Substitutions in a minibinder against a DUF192 domain-containing protein

The binder covers a surface made mostly of loops on its target, a DUF192 domain-containing protein from Gammaproteobacteria. One part of this surface lies between a short helical stretch and a loop bearing two aromatic residues, and another is a loop rich in proline and aspartate. All structures and effects on binding described here come from computation, not measurement, and may be mistaken.

Target sequence: MKPYRNAIALSLWLSGLTVGFALTPDLVQIAVGSTPFQVERAQTPQQRQHGLMFRQTLPPDQGMLFVQPTGPATFWMKNTYIPLDLLYFDSDGRLLQIEAGAPPCTTPDCPIYASDTATVRYILEINAGEAARHGIKPGDRLRLE

Starting binder, 73 residues: QRLFDFDDPELYFAFHKAYVAYKRQKSDETKKALIEELLKIAKSGAFRPIVRSLLRVDLGMSAEEAEEILEKQ

Folding the sequences together gives this model.
């Protein structure tokens, strides 16, 4: 009869601190050409709709990789405090388009950043200016993992 | 963040086609076609704020003009 381990787990619940340790997002390494980034992945509709909203900072080597069914990419900066570069990739990981320097938008009405084609599989959001700083250009390849 | 993340891909593709056409050539015809697609999307109340933003920002409408267009539904 070994019930005392359950009592230890119960006491942790009573402290209430375990709820405050919601999981930090898992970062995965990707690269665009020779440039590495550590990214959160947005793979569900809810994750893609939330994006980087309300974030106060984003380290220069970090970003968010949106994964969607191949098709159009239509993004905006609503409730986004961090200025971003938006990079649109096809299903082969080829960079199609860069929306550079998208500014924060906290007003009711925000601009749209749409892909030119309906062939987008991945979207990378990184700090504004990082694409230019690293010489990232259309045709560069996204490498996952 | 991604706009229009819903389960109707035909509506999303139709909107995108009209949007790209309008951005490529801003004419009365491409503007009208884009508005028609936006009004289909705005039938869902959850998307009405996004559609208002497009009418105001991308189509250059006043707040009054955008609300008038949305009330046609």
């Amino acid at each position: 009869m070994k019930p005392y381990r359950n009592a230890i787990a119960l006491s942790l619940w009573l402290s209430g601190l375990t709820v405050g340790f919601a999981l930090t997002p898992d970062l995965v390494q990707i690269a665009v050409g020779s440039t590495p980034f550590q990214v959160e992945r947005a793979q569900t509709p809810q994750q893609r709709q939330h994006g980087l909203m309300f974030r106060q900072t984003l380290p220069p080597d970090q970003g968010m990789l949106f994964v969607q069914p191949t098709g159009p990419a239509t993004f905006w900066m609503k409730n986004t405090y961090i200025p971003l570069d938006l990079l649109y990739f096809d299903s082969d990981g080829r960079l199609l388009q860069i929306e550079a320097g998208a500014p924060p938008c906290t007003t009711p009405d925000c601009p749209i950043y749409a892909s030119d084609t309906a062939t987008v599989r991945y979207i990378l959001e990184i700090n504004a200016g990082e694409a230019a700083r690293h010489g990232i250009k259309p045709g560069d390849r996204l490498r996952l993992e | 963040q991604r706009l229009f993340d819903f389960d109707d891909p035909e509506l999303y593709f139709a909107f995108h086609k009209a949007y790209v056409a309008y951005k490529r050539q801003k004419s009365d015809e491409t503007k009208k076609a884009l508005i028609e697609e936006l009004l289909k999307i705005a039938k869902s109340g959850a998307f009405r704020p996004i559609v208002r933003s497009l009418l105001r920002v991308d189509l250059g409408m006043s707040a009054e003009e955008a609300e008038e267009i949305l009330e046609k539904q």

In the starting model, the binder's N-terminal tail runs alongside target Arg48, Gln49 and Thr74 to Trp76. Its first helix covers target Pro72 and the stretch from Ile112 to Ala118, while its third helix meets target Trp76 and Asp109 to Ile112. Each trial modifies the best design so far, called the reference, and is compared with it. Substitutions always refer to the binder.

Trial 1. Arg2Asn, in the tail, is predicted to have a neutral influence on binding. Asparagine keeps the backbone hydrogen bond to target Arg48, the packing against Arg48 and Phe75, and the hydrogen bond to Gln68. Removing a positive charge beside Arg48 might be expected to help, but no net benefit appears, and the starting design remains the reference.

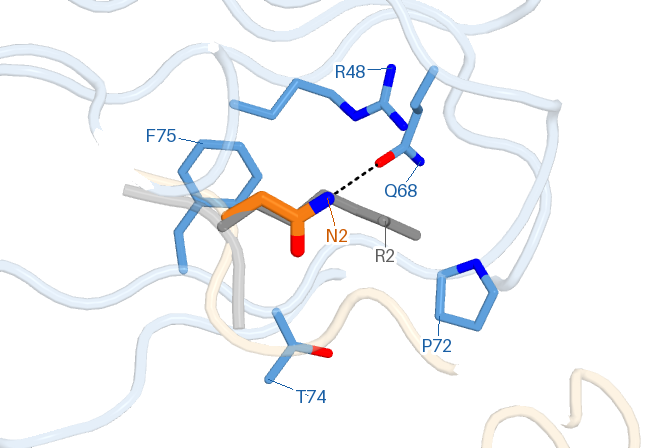
Arg2Asn near target Arg48, Gln68 and Phe75, with the old side chain in gray, the new one in orange and target residues in blue. The close-ups each come from a single predicted structure, whose polar contacts are dashed; the description keeps to bonds found in a majority of the models.

Trial 2. Bearing Val20Leu in its first helix, the binder is predicted to bind with about the same strength. Both side chains only graze target Ser115 and Asp116, a polar edge that seems to offer little to extra hydrocarbon. Valine is retained.

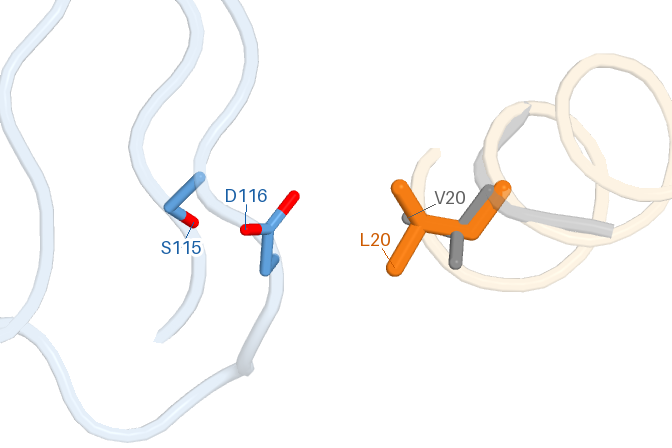
Val20Leu beside target Ser115 and Asp116.

Trial 3. Introducing Asp58Glu into the third helix leaves the computed affinity about where it was. Aspartate hardly reaches target Ile112, whereas the longer glutamate rests against it and hydrogen-bonds to its backbone. Meanwhile, binder Ser53 trades its bond to the backbone of target Cys110 for one to Asp109. Gains and losses may cancel, and the reference stands.

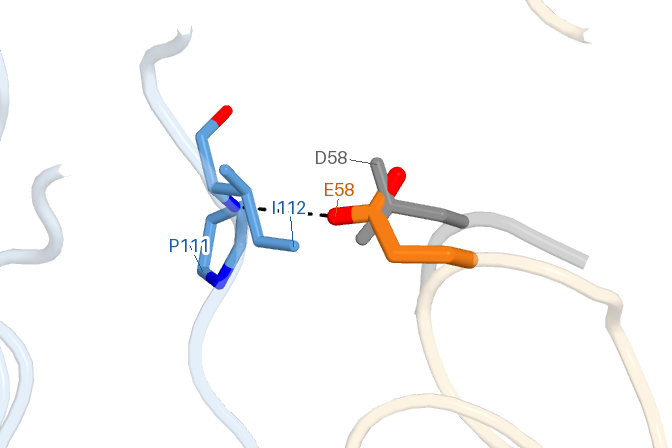
Asp58Glu beside target Pro111 and Ile112.

Trial 4. The Ser53Phe variant's engagement with the target is predicted to fade sharply. Serine, in the third helix, sits against target Asp109 and hydrogen-bonds to the backbone of Cys110. Phenylalanine touches both, plus Pro111, but cannot make that bond, and binder Val57 loses contact with target Cys110 and Pro111. The ring probably crowds a close fit between helix and loop, and it is not kept.

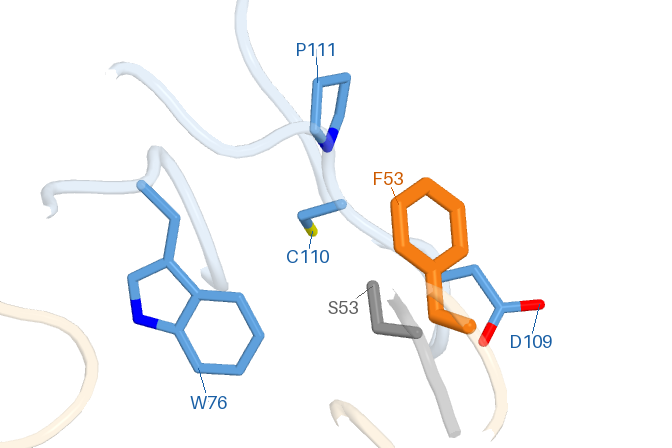
Ser53Phe among target Trp76, Asp109, Cys110 and Pro111.

Trial 5. His16Arg, in the first helix, strongly disfavors binding in the model. Arginine preserves the hydrogen bond to the backbone of target Ser115 and adds a salt bridge to Asp116, but gives up histidine's packing against Pro72 and Thr117. Binder Tyr12 also loses its bond to the backbone of target Thr74. The seated ring appears to be worth more than the new charge pair, and histidine stays.

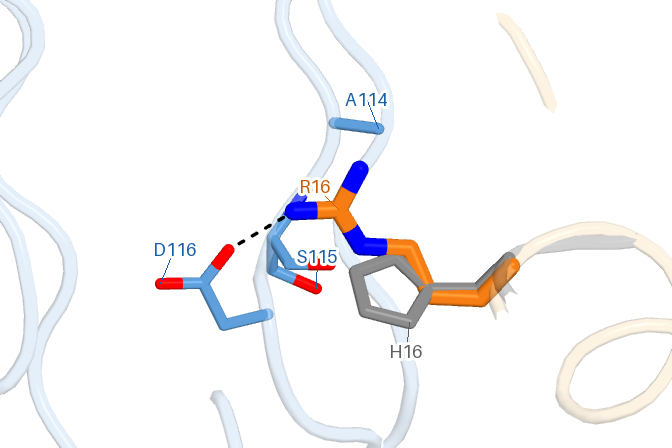
His16Arg near target Ala114, Ser115 and Asp116, with the old binder superimposed on the new pose.

Trial 6. With Gln1Gly at its tip, the binder is predicted to bind more strongly. Glutamine lay against target Gln49, Met53 and Trp76 and bonded to the backbones of Trp76 and Lys78. Glycine instead uses its backbone to hydrogen-bond with target Leu52, Thr80 and Glu125. Dropping the side chain seems to let the tail slide along by one residue: binder Arg2 leaves the like-charged target Arg48 for Gln49, Met53 and Trp76, and binder Leu3 takes its former place. This variant becomes the reference.

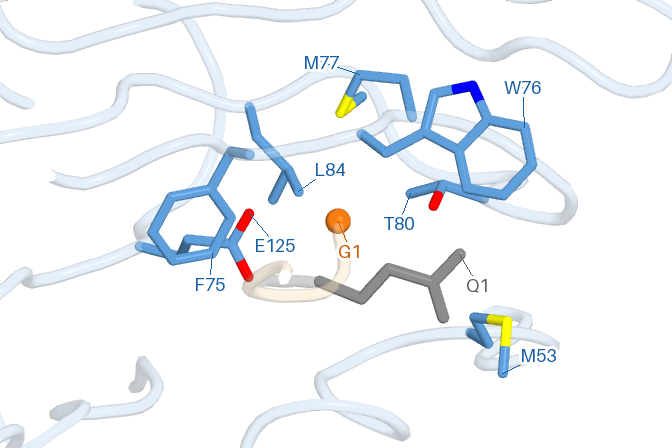
Gln1Gly among target Met53, Trp76, Thr80 and Glu125.

Trial 7. Introducing Val20Asp/Ser53Leu greatly lowers the predicted affinity. The variant cannot be placed reliably on the target, so its contacts are unknown. Leucine lacks the hydroxyl with which Ser53 can bond to target Asp109 and Cys110, and aspartate at binder position 20 would bring a negative charge near target Asp116. Either or both could be responsible, and neither is carried forward.

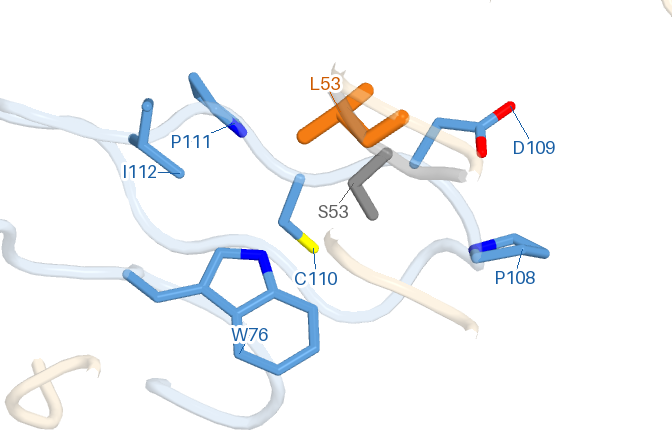
Ser53Leu with target Trp76 and the loop from Pro108 to Ile112.

Trial 8. The Asp58Met variant's hold on the target is expected to weaken. Aspartate only brushes target Ile112, and methionine finds no lasting contact at all. So small a difference at the interface does not explain the decline. The reference is unchanged.

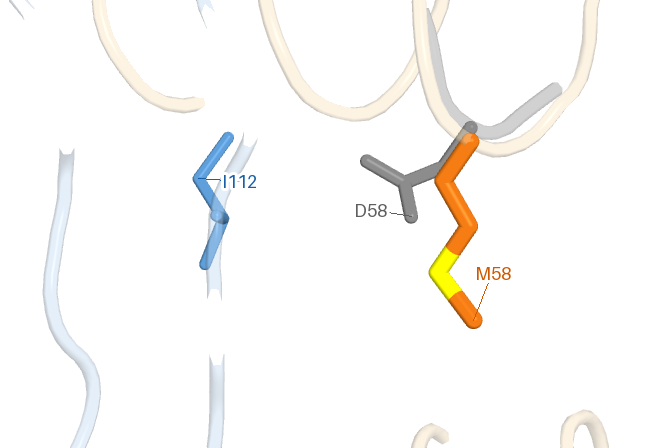
Asp58Met near target Ile112.

Trial 9. Arg2Phe/Leu3Tyr, within the tail, is computed to disfavor binding. Phenylalanine keeps the packing against target Gln49, Met53 and Trp76 but loses arginine's hydrogen bond to the Gln49 backbone. Tyrosine gains a hydrogen bond to target Gln68 while losing leucine's contacts with Ala73 and Ile123. Rigid rings may fit less well here, though their separate effects are unknown, and both are set aside.

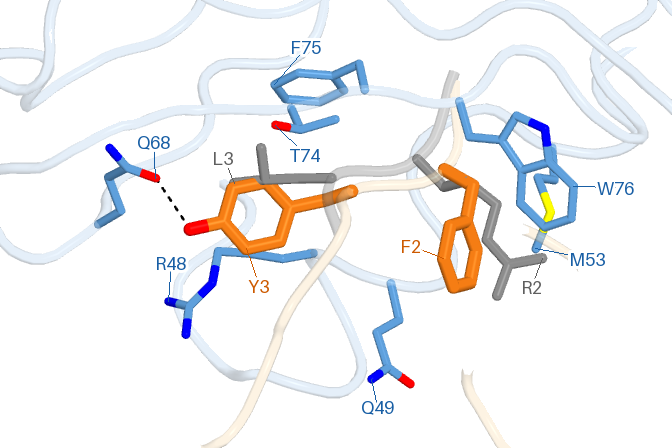
Arg2Phe/Leu3Tyr among target Arg48, Gln49, Met53, Gln68, Phe75 and Trp76.

Trial 10. Bearing Arg2Ile/Arg56Met, the binder is predicted to bind much less strongly. Isoleucine moves to the largely hydrophobic pocket formed by target Arg48, Phe66 and Phe75. The tail thus slips back to its starting alignment, and binder Gly1 loses its bonds to target Leu52, Thr80 and Glu125. In the third helix, methionine still touches target Asp109 but cannot replace arginine's salt bridge. Both losses may contribute, and the reference stands.

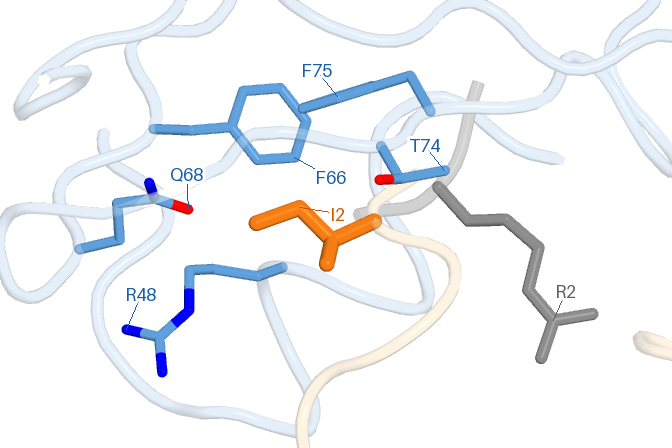
Arg2Ile near target Arg48, Phe66 and Phe75, with the old binder overlaid on the new pose.

Trial 11. Introducing Arg2Asn/Leu54Ile raises the predicted affinity. Asparagine gives up the bond to the backbone of target Gln49, but nestles against Gln49, His50 and Met53 and adds a hydrogen bond to Trp76 alongside the existing backbone pairing. Isoleucine, in the third helix, rests on target Ile112 as leucine did. Arg2Asn was neutral in trial 1, when it faced different neighbors, so its new setting may matter, but Leu54Ile could also account for the gain. Both substitutions enter the new reference.

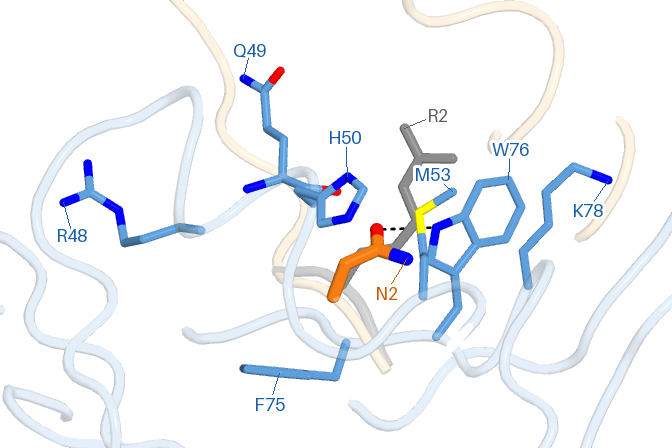
Arg2Asn among target Gln49, His50, Met53 and Trp76.

Trial 12. The Asp58Trp variant's modelled engagement falls steeply. Tryptophan lies against target Ile112, which aspartate scarcely reaches, but the tail slips back: binder Gly1 leaves target Leu52 and Thr80 for Trp76, and binder Asn2 moves to target Arg48. The local contact apparently fails to offset this rearrangement, and aspartate stays.

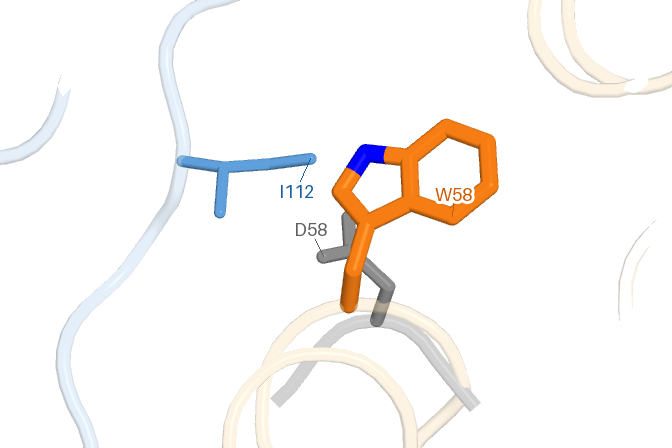
Asp58Trp beside target Ile112.

Trial 13. Asp58Glu, now made in the current reference, is predicted to disfavor binding. Glutamate again meets target Ile112 and bonds to its backbone, but the tail reverts as in trial 12. The substitution may have been neutral in trial 3 because that design had no shifted tail to lose. The contacts do not show how position 58 influences the tail, and the reference is retained.

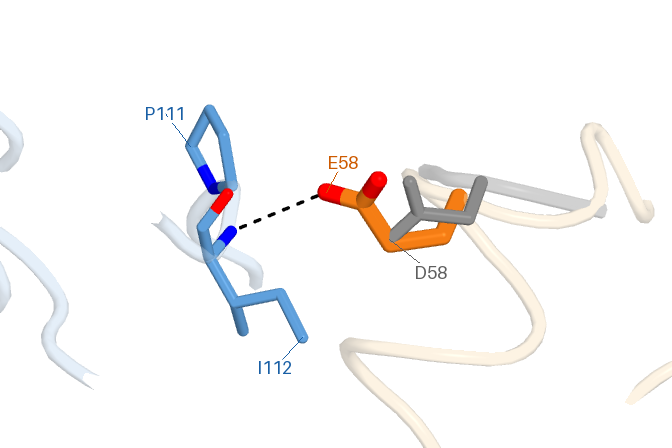
Asp58Glu with target Pro111 and Ile112.

Trial 14. Carrying Phe4Asp in its tail, the binder is expected to bind less strongly. Phenylalanine lies against target Thr74 and pairs with its backbone, whereas aspartate forms a salt bridge with target Arg48. The tail slips back, and binder Gly1 loses its anchoring bonds. As in trial 5, a new charge pair seems poor compensation for lost packing and hydrogen bonding, and it is not adopted.

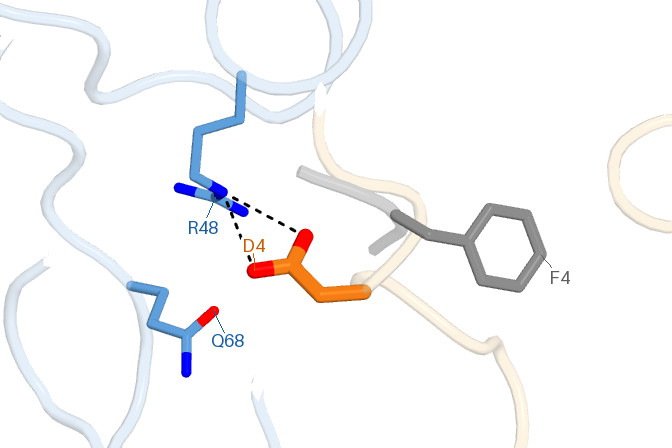
Phe4Asp near target Arg48 and Gln68, with the old binder superimposed on the new pose.

Trial 15. Introducing Asp5Glu/Ile50Ser lowers the computed affinity. In the tail, glutamate keeps the salt bridge to target Arg48 and adds packing against Pro45 and Arg48. In the third helix, isoleucine spans target Trp76 and Ile112, while serine only skims Trp76. The loss of hydrophobic cover is a plausible cause, but the tail also reverts and neither substitution is tested alone. Both are dropped.

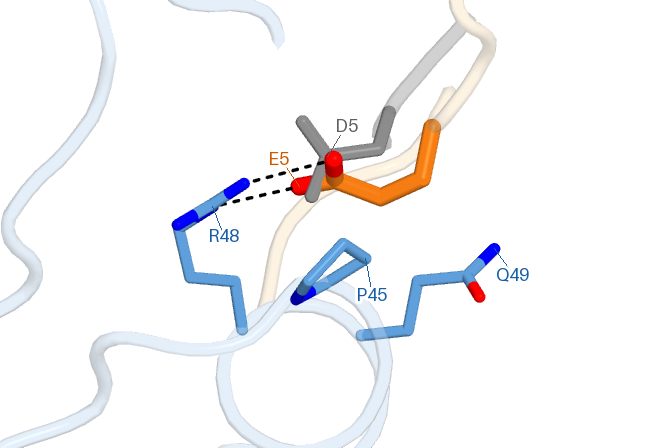
Asp5Glu beside target Pro45, Arg48 and Gln49.

Trial 16. The Gln73Ala variant's engagement is predicted to remain steady. This is the binder's C-terminal residue, and neither side chain makes a persistent contact with the target, so there is probably little to gain or lose. The reference keeps glutamine.

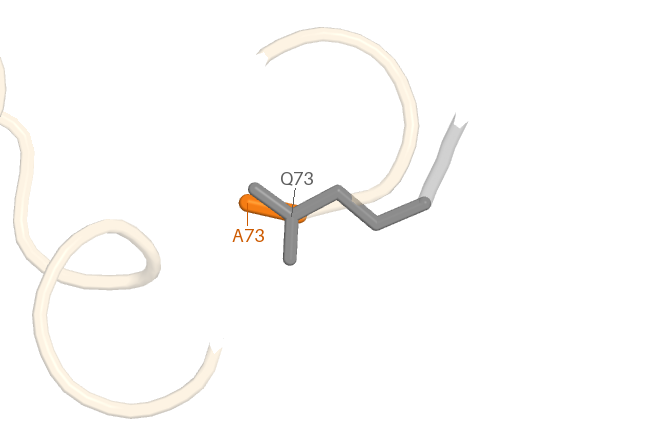
Gln73Ala, with no target residue near enough to be drawn.

Trial 17. Tyr12Leu/Tyr19Gln, on the binding face of the first helix, disfavors binding in the model. Leucine still touches target Pro72 but loses tyrosine's packing and hydrogen bonds with Thr74. Glutamine makes only glancing contact with target Ile112 and Ala114, where the other tyrosine rested, and the tail slips back as well. Either ring may matter, and both are retained.

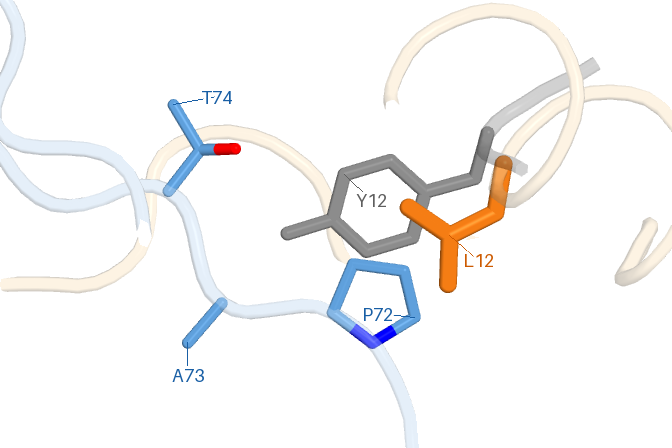
Tyr12Leu beside target Pro72, Ala73 and Thr74.

Trial 18. Bearing Leu3Ala/Leu59Ala, the binder is predicted to bind with essentially unchanged strength. Ala3 keeps the backbone bond to target Arg48 and the packing against Arg48 and Phe75, but no longer reaches Phe66, Gln68 or Ala73. Binder position 59, in the third helix, has no stable target contact in either form. Backbone pairing may matter more at position 3 than filling the pocket, unless the two substitutions offset each other. The reference stands.

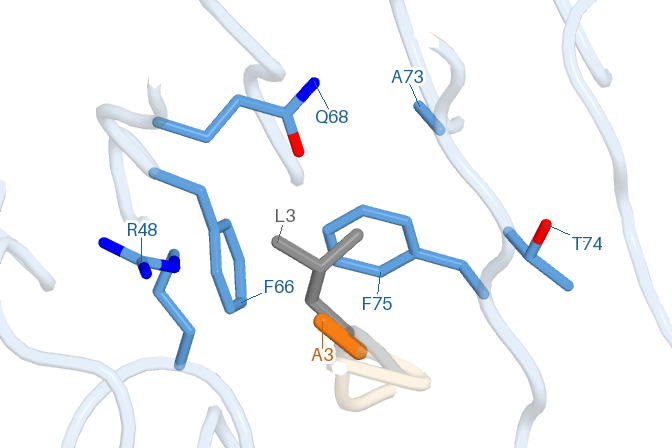
Leu3Ala among target Arg48, Phe66, Gln68, Ala73 and Phe75.

The best design is the reference from trial 11, which carries Gln1Gly/Arg2Asn/Leu54Ile. It is predicted to bind far better than the starting design, and its interface is modelled with confidence.

Final sequence: GNLFDFDDPELYFAFHKAYVAYKRQKSDETKKALIEELLKIAKSGAFRPIVRSILRVDLGMSAEEAEEILEKQ

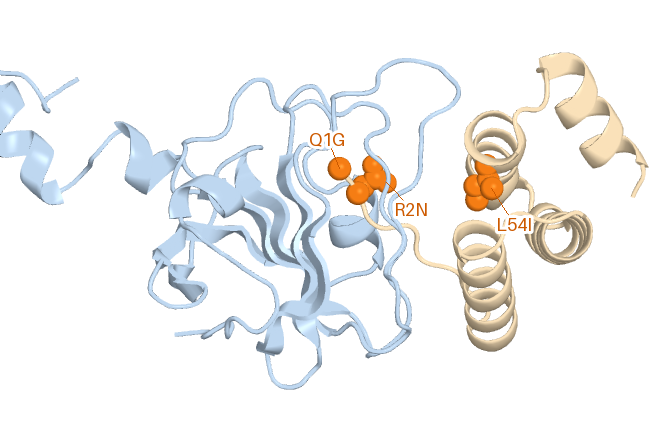
The whole final complex, with the target in pale blue, the binder in pale orange and side chains that differ from the start as orange spheres.

Against this target, the predictions favor a tail held by its backbone, with binder residues 1 to 4 paired to target Leu52, Trp76, Arg48 and Thr74, respectively. Glycine at position 1 appears to permit this alignment, and asparagine at 2 and phenylalanine at 4 suit it. Position 3 accepts leucine or, in the pair tested, alanine, while an acidic residue at 5 meets target Arg48.

On the binder's first helix, the favored design keeps the rings of Tyr12, Phe13, His16 and Tyr19. On its third, it places hydrophobic side chains at 50, 54 and 57 against target Trp76, Ile112 and Pro111. It also has a small hydrogen-bonding serine at 53, and arginines at 52 and 56 facing target Asp109.

The predictions argue against bulk at binder position 53, larger residues at 58, and salt bridges gained at the expense of ring packing at 4 or 16. They also favor checking the tail after every substitution, however distant, because its return to the starting alignment repeatedly accompanies weaker predicted binding.